# Side-chain replacements in a minibinder against a DUF2283 protein

The target is a DUF2283 domain-containing protein from Faecalibaculum rodentium.

Target sequence: MLSIKNPKIDYDSTYDVLYVRLNDSTNVYGDEEPDNLVFFRDLDTDEFVGITIMDYLHMLKTGDSRLSSVPANIDLSAINKSLNLRA

Starting binder: MSKELKELLKKVARELNKEYGPNATAWVYKEDGKYMLRAEKGRPRFLSIDDLSDKIKEMYEEFDRVAEELAKQ

The two are predicted to dock like this:
């Protein structure tokens, strides 16, 4: 089990976007690959700091294979439970 | 993504963060074989190119020129 202490999680139900940040870095850049998954890294260290997932609930309900690209240290099942989101 | 495009992406993101503060960033995506760059000022607000400072516009345009050249080859 990967320990992710105090991740900042936010879900925008209007646009169906999940935001996950693993630390407090505010100086970041992003790379969207695959489509809808934007991986953010720290500008100075290149450390992975979080992910933005567009059309998240839609992808969850359809079993979209892009969700397997999410790093193992981000527990989507736990996130879904905390946000009351259902596949 | 080439080293050159990554450095240009990071330049844009750094200047956006300086000018617009926390949560302002840039990220790359690919459309029809060409790398594209998107600027964001917090969620879910994208920034239009026309709203960027001249400095950032020049960096954005340099990114776009390099991306266009790579897409041709």
């Amino acid at each position: 089990m990967l320990s992710i202490k105090n991740p900042k999680i936010d879900y925008d139900s209007t646009y169906d976007v999940l935001y996950v940040r693993l630390n407090d870095s505010t100086n970041v850049y992003g790379d969207e690959e695959p489509d809808n998954l934007v991986f953010f890294r720290d500008l100075d260290t290149d450390e992975f700091v979080g992910i933005t997932i567009m059309d998240y609930l839609h992808m969850l309900k359809t079993g979209d294979s892009r969700l397997s690209s999410v790093p193992a240290n981000i527990d989507l099942s736990a996130i879904n439970k905390s946000l009351n989101l259902r596949a | 993504m080439s080293k050159e495009l990554k450095e240009l992406l990071k330049k844009v993101a750094r200047e956006l963060n300086k000018e617009y503060g926390p949560n302002a960033t840039a990220w790359v995506y690919k459309e029809d074989g060409k790398y594209m760059l998107r600027a964001e000022k917090g969620r879910p607000r994208f920034l239009s190119i026309d709203d960027l400072s001249d400095k950032i516009k020049e960096m954005y345009e340099e990114f776009d020129r390099v991306a266009e050249e790579l897409a041709k080859q």

Binding has not been measured, and every structure and outcome here is a computed prediction.

## Trial 1

Binder helix residues L9 and K10 rest against target Y29, K10 also holds target L43 and D46, and strand residue K30 grazes target D35. What does L9V/K10L/K30L do?

It ranks far worse than the start, and the binder cannot be placed reliably. Removing the charge that pairs with target D46 may contribute, but the replacements cannot be judged separately.

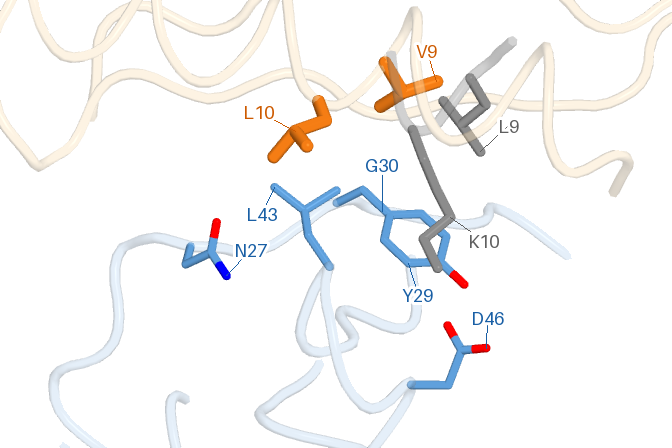
K10L and L9V near target Y29, L43 and D46, with old side chains gray, new ones orange and target residues blue. Throughout, dashed lines are the polar contacts of just the one model drawn; the text counts only contacts that most of the models share.

## Trial 2

Binder K10 lies along target Y29 and L43, hydrogen-bonds to the L43 backbone and forms a salt bridge with target D46. How does K10Y alone fare?

Affinity is expected to fall sharply. The tyrosine keeps the packing and hydrogen-bonds to target D46, but the salt bridge and backbone bond disappear. This site probably needs lysine's flexible stem and charged tip together.

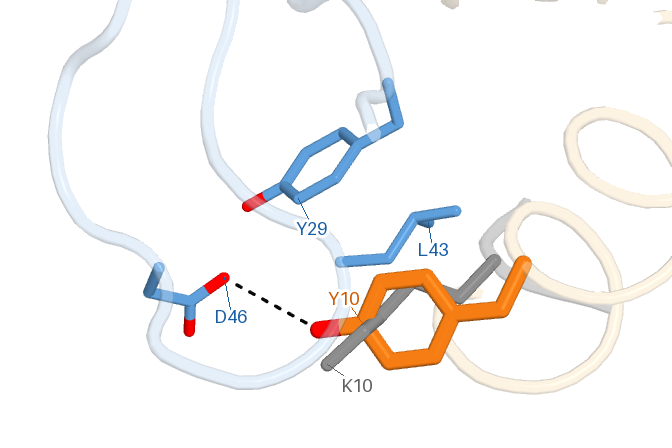
K10Y beside target Y29, L43 and D46.

## Trial 3

In the binder, helix residue A13 meets target Y29 and L43, strand residue Y29 meets target E32, and loop residue P44 meets target Y15. What follows from A13F/Y29I/P44L?

The design ranks far worse, with no dependable bound arrangement. A phenyl ring may not fit where alanine sits, although the other replacements could also be responsible.

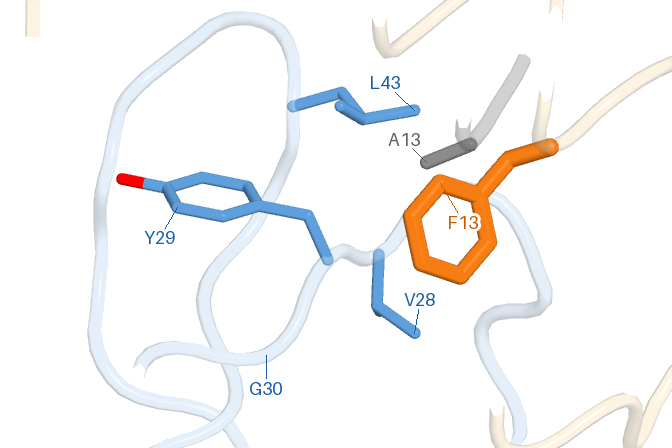
A13F among target V28, Y29, G30 and L43.

## Trial 4

Binder A26 and V28 pair backbone to backbone with the target strand at G30, and V28 also bonds to target E32 and touches D31. What happens when K10H/A26G/V28I changes both, along with the lysine facing target D46?

A large reduction in affinity is predicted. The strand pairing survives, but binder H10 retains only its packing against target L43. The lost lysine contacts are a plausible cause, and glycine may also loosen the strand.

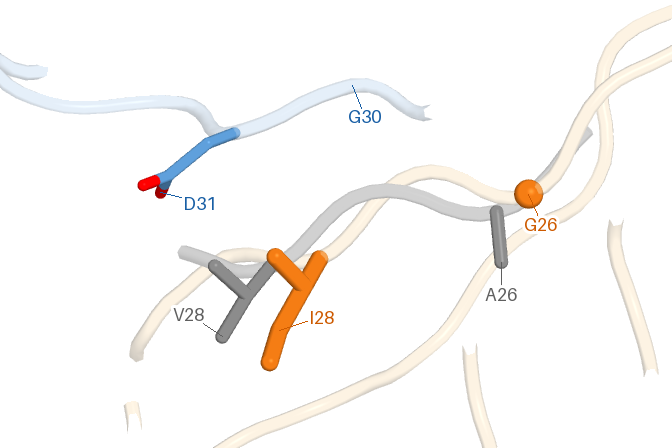
V28I and A26G beside target G30 and D31.

## Trial 5

Binder A26 engages target G30 through its backbone. What is the effect of A26H alone?

It ranks far worse. The backbone bond persists, but binder A13 loses target L43, N17 loses target N27, and T25 loses its bond to target V28. Histidine's bulk probably disturbs the neighboring fit, and a new salt bridge from binder R38 to target E32 does not compensate.

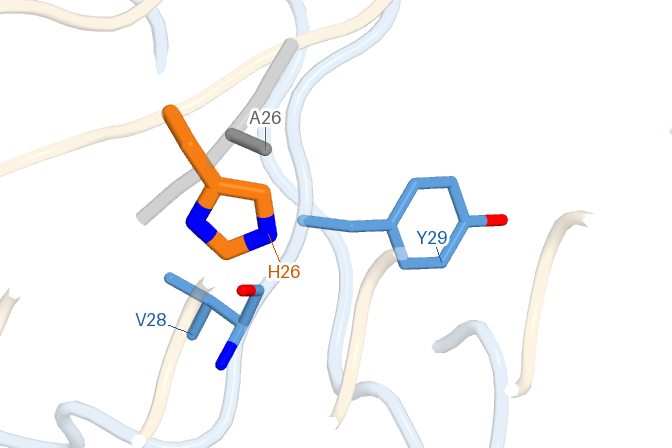
A26H next to target V28 and Y29.

## Trial 6

Binder L9 touches target Y29, while binder Y29 leans on target E32 and K30 skims target D35. Where does L9Y/Y29H/K30Q rank?

It falls far below the start. Binder Y9 adds a hydrogen bond to the target G30 backbone, but H29 and Q30 make only faint contact. The binder shifts, and K10 loses its bonds to target L43 and D46, perhaps because the larger ring displaces the helix.

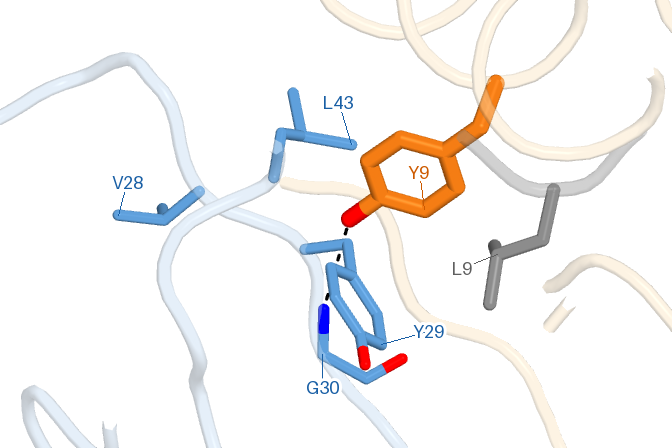
L9Y with target V28, Y29, G30 and L43.

## Trial 7

In the binder's loops, P22 touches target T26, and R43 touches target Y19 and forms a salt bridge with D10. What comes of P22N/A26V/R43Q, which also changes the strand partner of target G30?

The ranking is essentially unchanged. Binder N22 hydrogen-bonds to target T26, V26 keeps the strand pairing, and Q43 keeps only target Y19. The salt bridge may be dispensable, or new contacts may offset its loss.

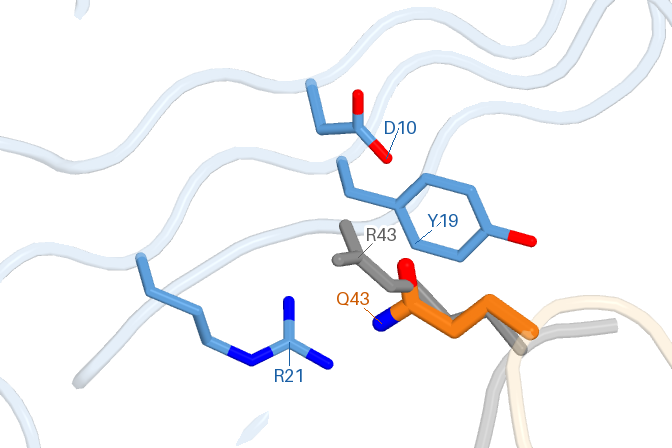
R43Q near target D10, Y19 and R21.

## Trial 8

Binder V28 bonds to the backbone of target G30 and E32 and rests against D31. Does V28L change the ranking?

It stays about level, so the start remains the best design so far. Leucine reproduces valine's contacts, suggesting that this position works mainly through its backbone.

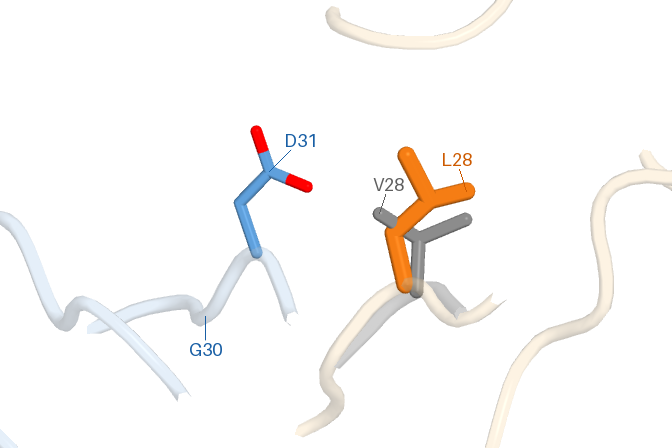
V28L beside target G30 and D31.

## Trial 9

Binder helix residues K6, K10 and A13 all contact target Y29, and the latter two also reach target L43. How does K6N/K10V/A13V compare?

It is expected to reduce affinity. Both valines keep the packing, but binder N6 hardly reaches target Y29, and V10 lacks lysine's bonds to target L43 and D46. Nonpolar contact alone seems insufficient here.

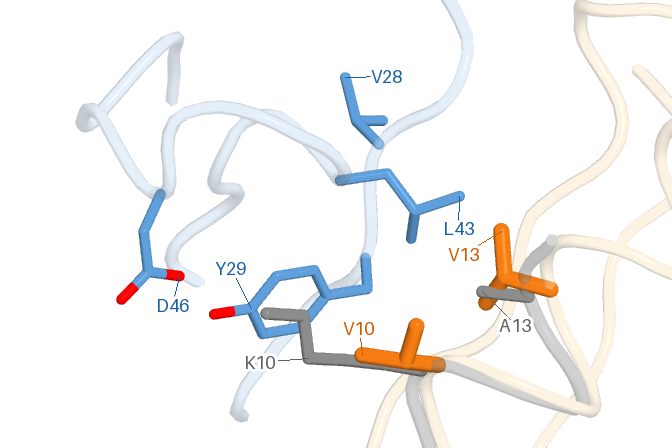
K10V and A13V facing target Y29, L43 and D46.

## Trial 10

Binder L9 and K10 flank target Y29, and strand residue T25 hydrogen-bonds to the target V28 backbone. What does L9K/K10S/T25Q bring?

The variant ranks far worse, and its position on the target is uncertain. Serine is probably too short to do the work of K10, and a lysine one position earlier does not rescue this combination.

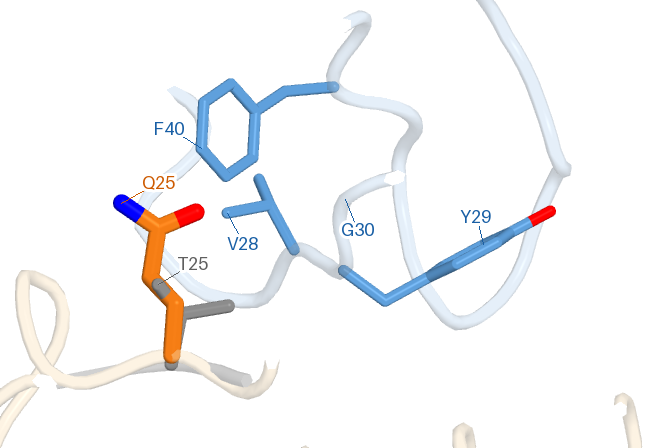
T25Q laid onto the earlier design's pose, near target V28, Y29, G30 and F40.

## Trial 11

Binder K6 touches target Y29, R14 holds target L43 and D44, and R43 pairs with target D10. What if K6L/R14M/R43Y removes these positive charges?

Predicted affinity is about the same. Binder L6 still meets target Y29, while M14 makes only glancing contact and Y43 has no stable partner. The arginines' salt bridges appear less important than that of K10, unless leucine masks their loss.

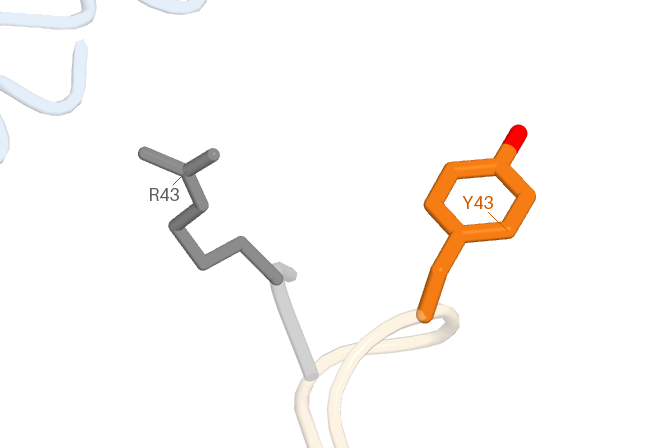
R43Y, with the old binder laid onto the new pose and no target residue close enough to draw.

## Trial 12

Binder K6 sits against target Y29, while A26 and V28 pair with the target strand spanning G30 to E32. What results from K6R/A26V/V28A?

It ranks better and becomes the best design so far. Binder R6 adds a hydrogen bond to target Y29, despite approaching the like-charged target R41. The strand pairing holds, although A28 gives up target D31. Arginine's longer reach may explain the gain, but no replacement is tested alone.

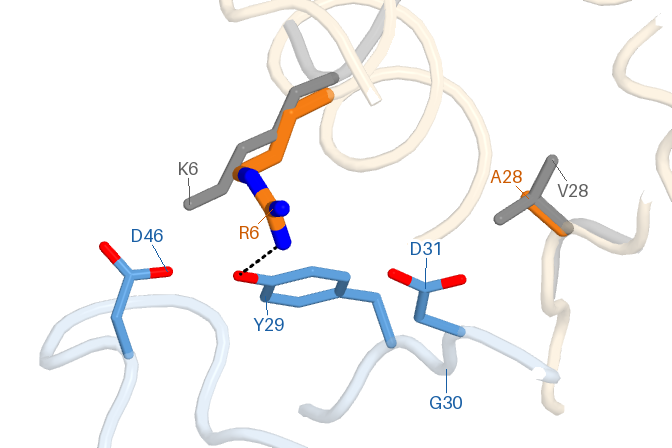
V28A and K6R with target Y29, G30, D31 and D46.

## Trial 13

In this new background, binder L9 touches target Y29, second-strand residue R38 brushes target E32, and P44 touches target Y15. How does L9M/R38Y/P44A perform?

It ranks worse than the best design so far. Binder M9 extends its packing to target G30, Y38 has no lasting contact, and A44 only grazes target Y19. Removing a positive charge near target E32 might matter, but the contacts give no clear explanation.

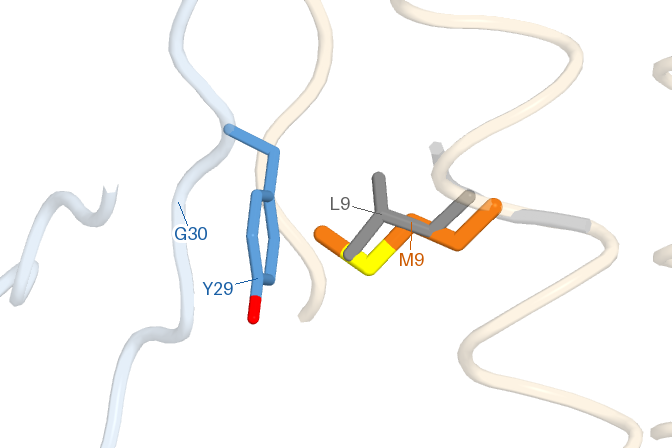
L9M beside target Y29 and G30.

## Trial 14

Binder A13 touches target L43, A28 pairs with target G30 and E32, and R43 engages target D10 and Y19. What is predicted for A13R/A28Y/R43F?

Expected affinity drops steeply, and no trustworthy complex emerges. Putting large side chains in place of both alanines plausibly crowds the helix and strand contacts.

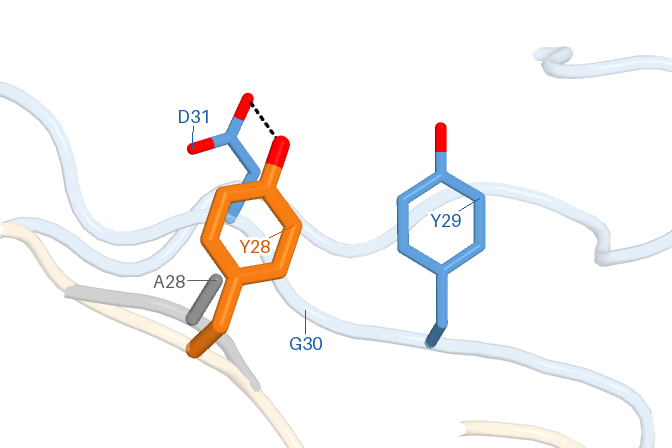
A28Y near target Y29, G30 and D31.

## Trial 15

Binder A13 sits against target L43, binder Y29 rests on target E32, and R38 lies at that glutamate's edge. What does A13L/Y29H/R38Q change?

The ranking is far worse. Binder L13 gains target N27 and V28, and H29 hydrogen-bonds to target E32, but R14 loses its hold on target L43. Leucine may wedge the helix away, so added contacts need not mean a better fit.

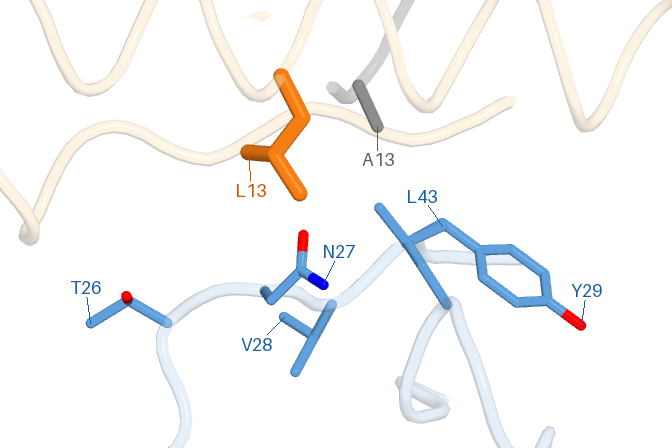
A13L among target T26, N27, V28, Y29 and L43.

## Trial 16

Binder L9 contacts target Y29 and P44 contacts target Y15, while loop residue F46 has no consistent partner. How does L9T/P44G/F46Y turn out?

It is expected to enhance affinity, and all three replacements are carried forward. Binder T9 keeps target Y29, while G44 and Y46 merely brush target Y19 and M54, respectively. Binder A13 regains target Y29, and T25 bonds to the target V28 backbone. The helix and strand may settle more closely, though which replacement allows this is unresolved.

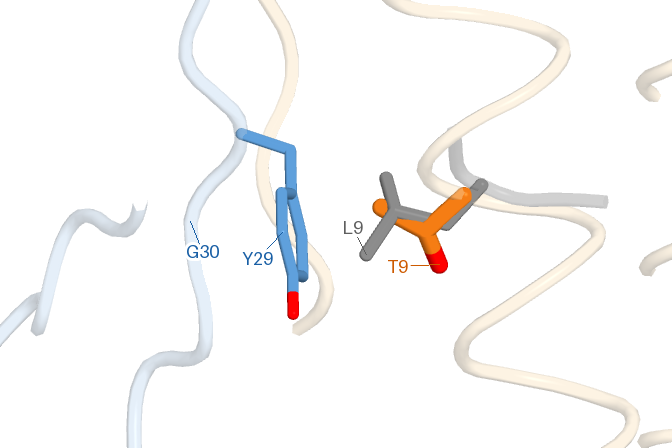
L9T next to target Y29 and G30.

## Trial 17

Binder strand residue W27 covers target G30, V38 and F40 and hydrogen-bonds to E32. Binder T9 meets target Y29, and R43 pairs with target D10. What happens with T9W/W27Q/R43L?

This variant ranks far worse and cannot be positioned with confidence. Glutamine probably cannot cover the nonpolar patch as tryptophan does, and W9 may crowd the helix contact.

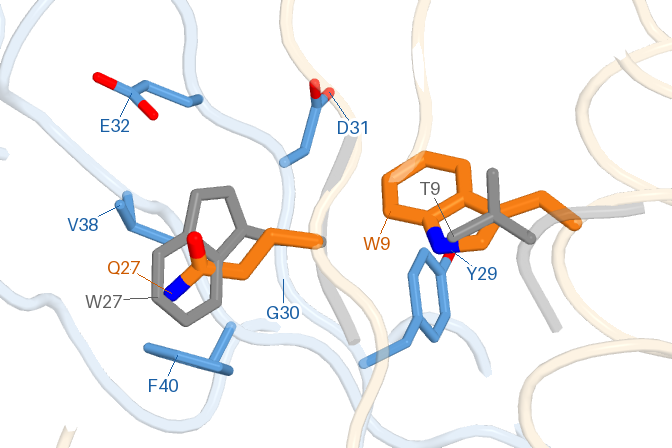
W27Q and T9W with target Y29, G30, E32, V38 and F40.

## Trial 18

Binder helix residue N17 now makes only slight contact with target T26, N27 and L43. What does N17K alone do?

It ranks better and is kept. Binder K17 hydrogen-bonds to the target T26 backbone and lies against target N27 and L43. Lysine's length likely spans a gap that asparagine bridges poorly.

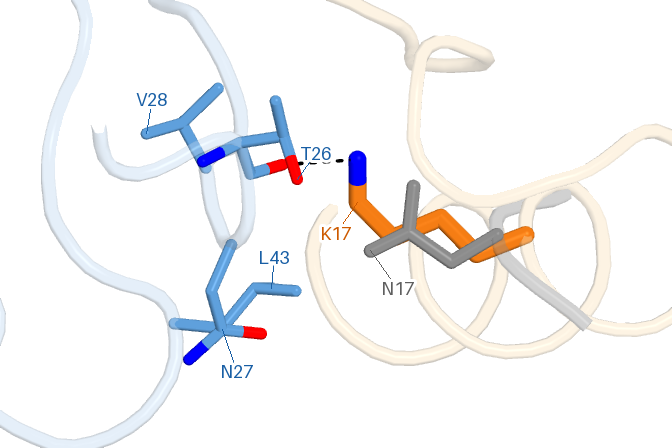
N17K near target T26, N27, V28 and L43.

## What this target wants from a binder

The best design overall carries K6R/L9T/N17K/A26V/V28A/P44G/F46Y, from trials 12, 16 and 18. It ranks far better than the start, and its interface is predicted with confidence.

Final binder: MSKELRELTKKVARELKKEYGPNATVWAYKEDGKYMLRAEKGRGRYLSIDDLSDKIKEMYEEFDRVAEELAKQ

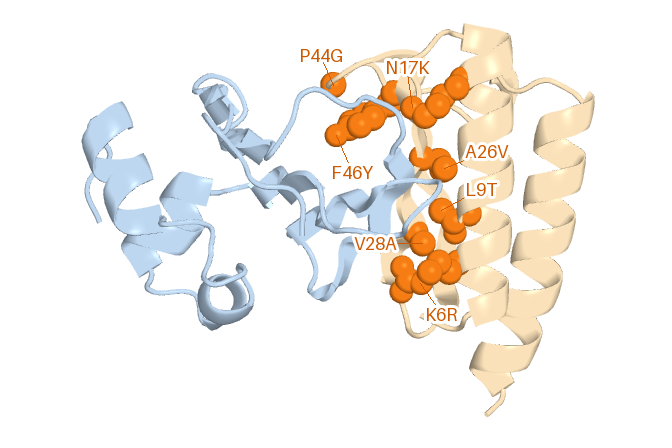
The whole final complex, with the target pale blue, the binder pale orange and side chains that differ from the start as orange spheres.

The predictions favor a binder helix fitted around target Y29 and L43. Lysine suits binder position 10, reaching target D46 and the L43 backbone, and position 17, reaching the target T26 backbone. Single replacements support both choices. Combined replacements suggest keeping alanine at binder position 13, with arginine at 6 and threonine at 9 beside target Y29.

They also favor a binder strand paired with target G30 and E32, with W27 covering target V38 and F40 and binder Y29 against target E32. Alanine or valine fits binder position 26, and alanine, valine or leucine fits 28. The salt bridges of binder R14 and R43 appear more negotiable.

The clearest changes to avoid are replacing binder K10 and putting histidine at 26. Enlarging A13 and removing W27 are also disfavored, although that evidence comes only from combinations.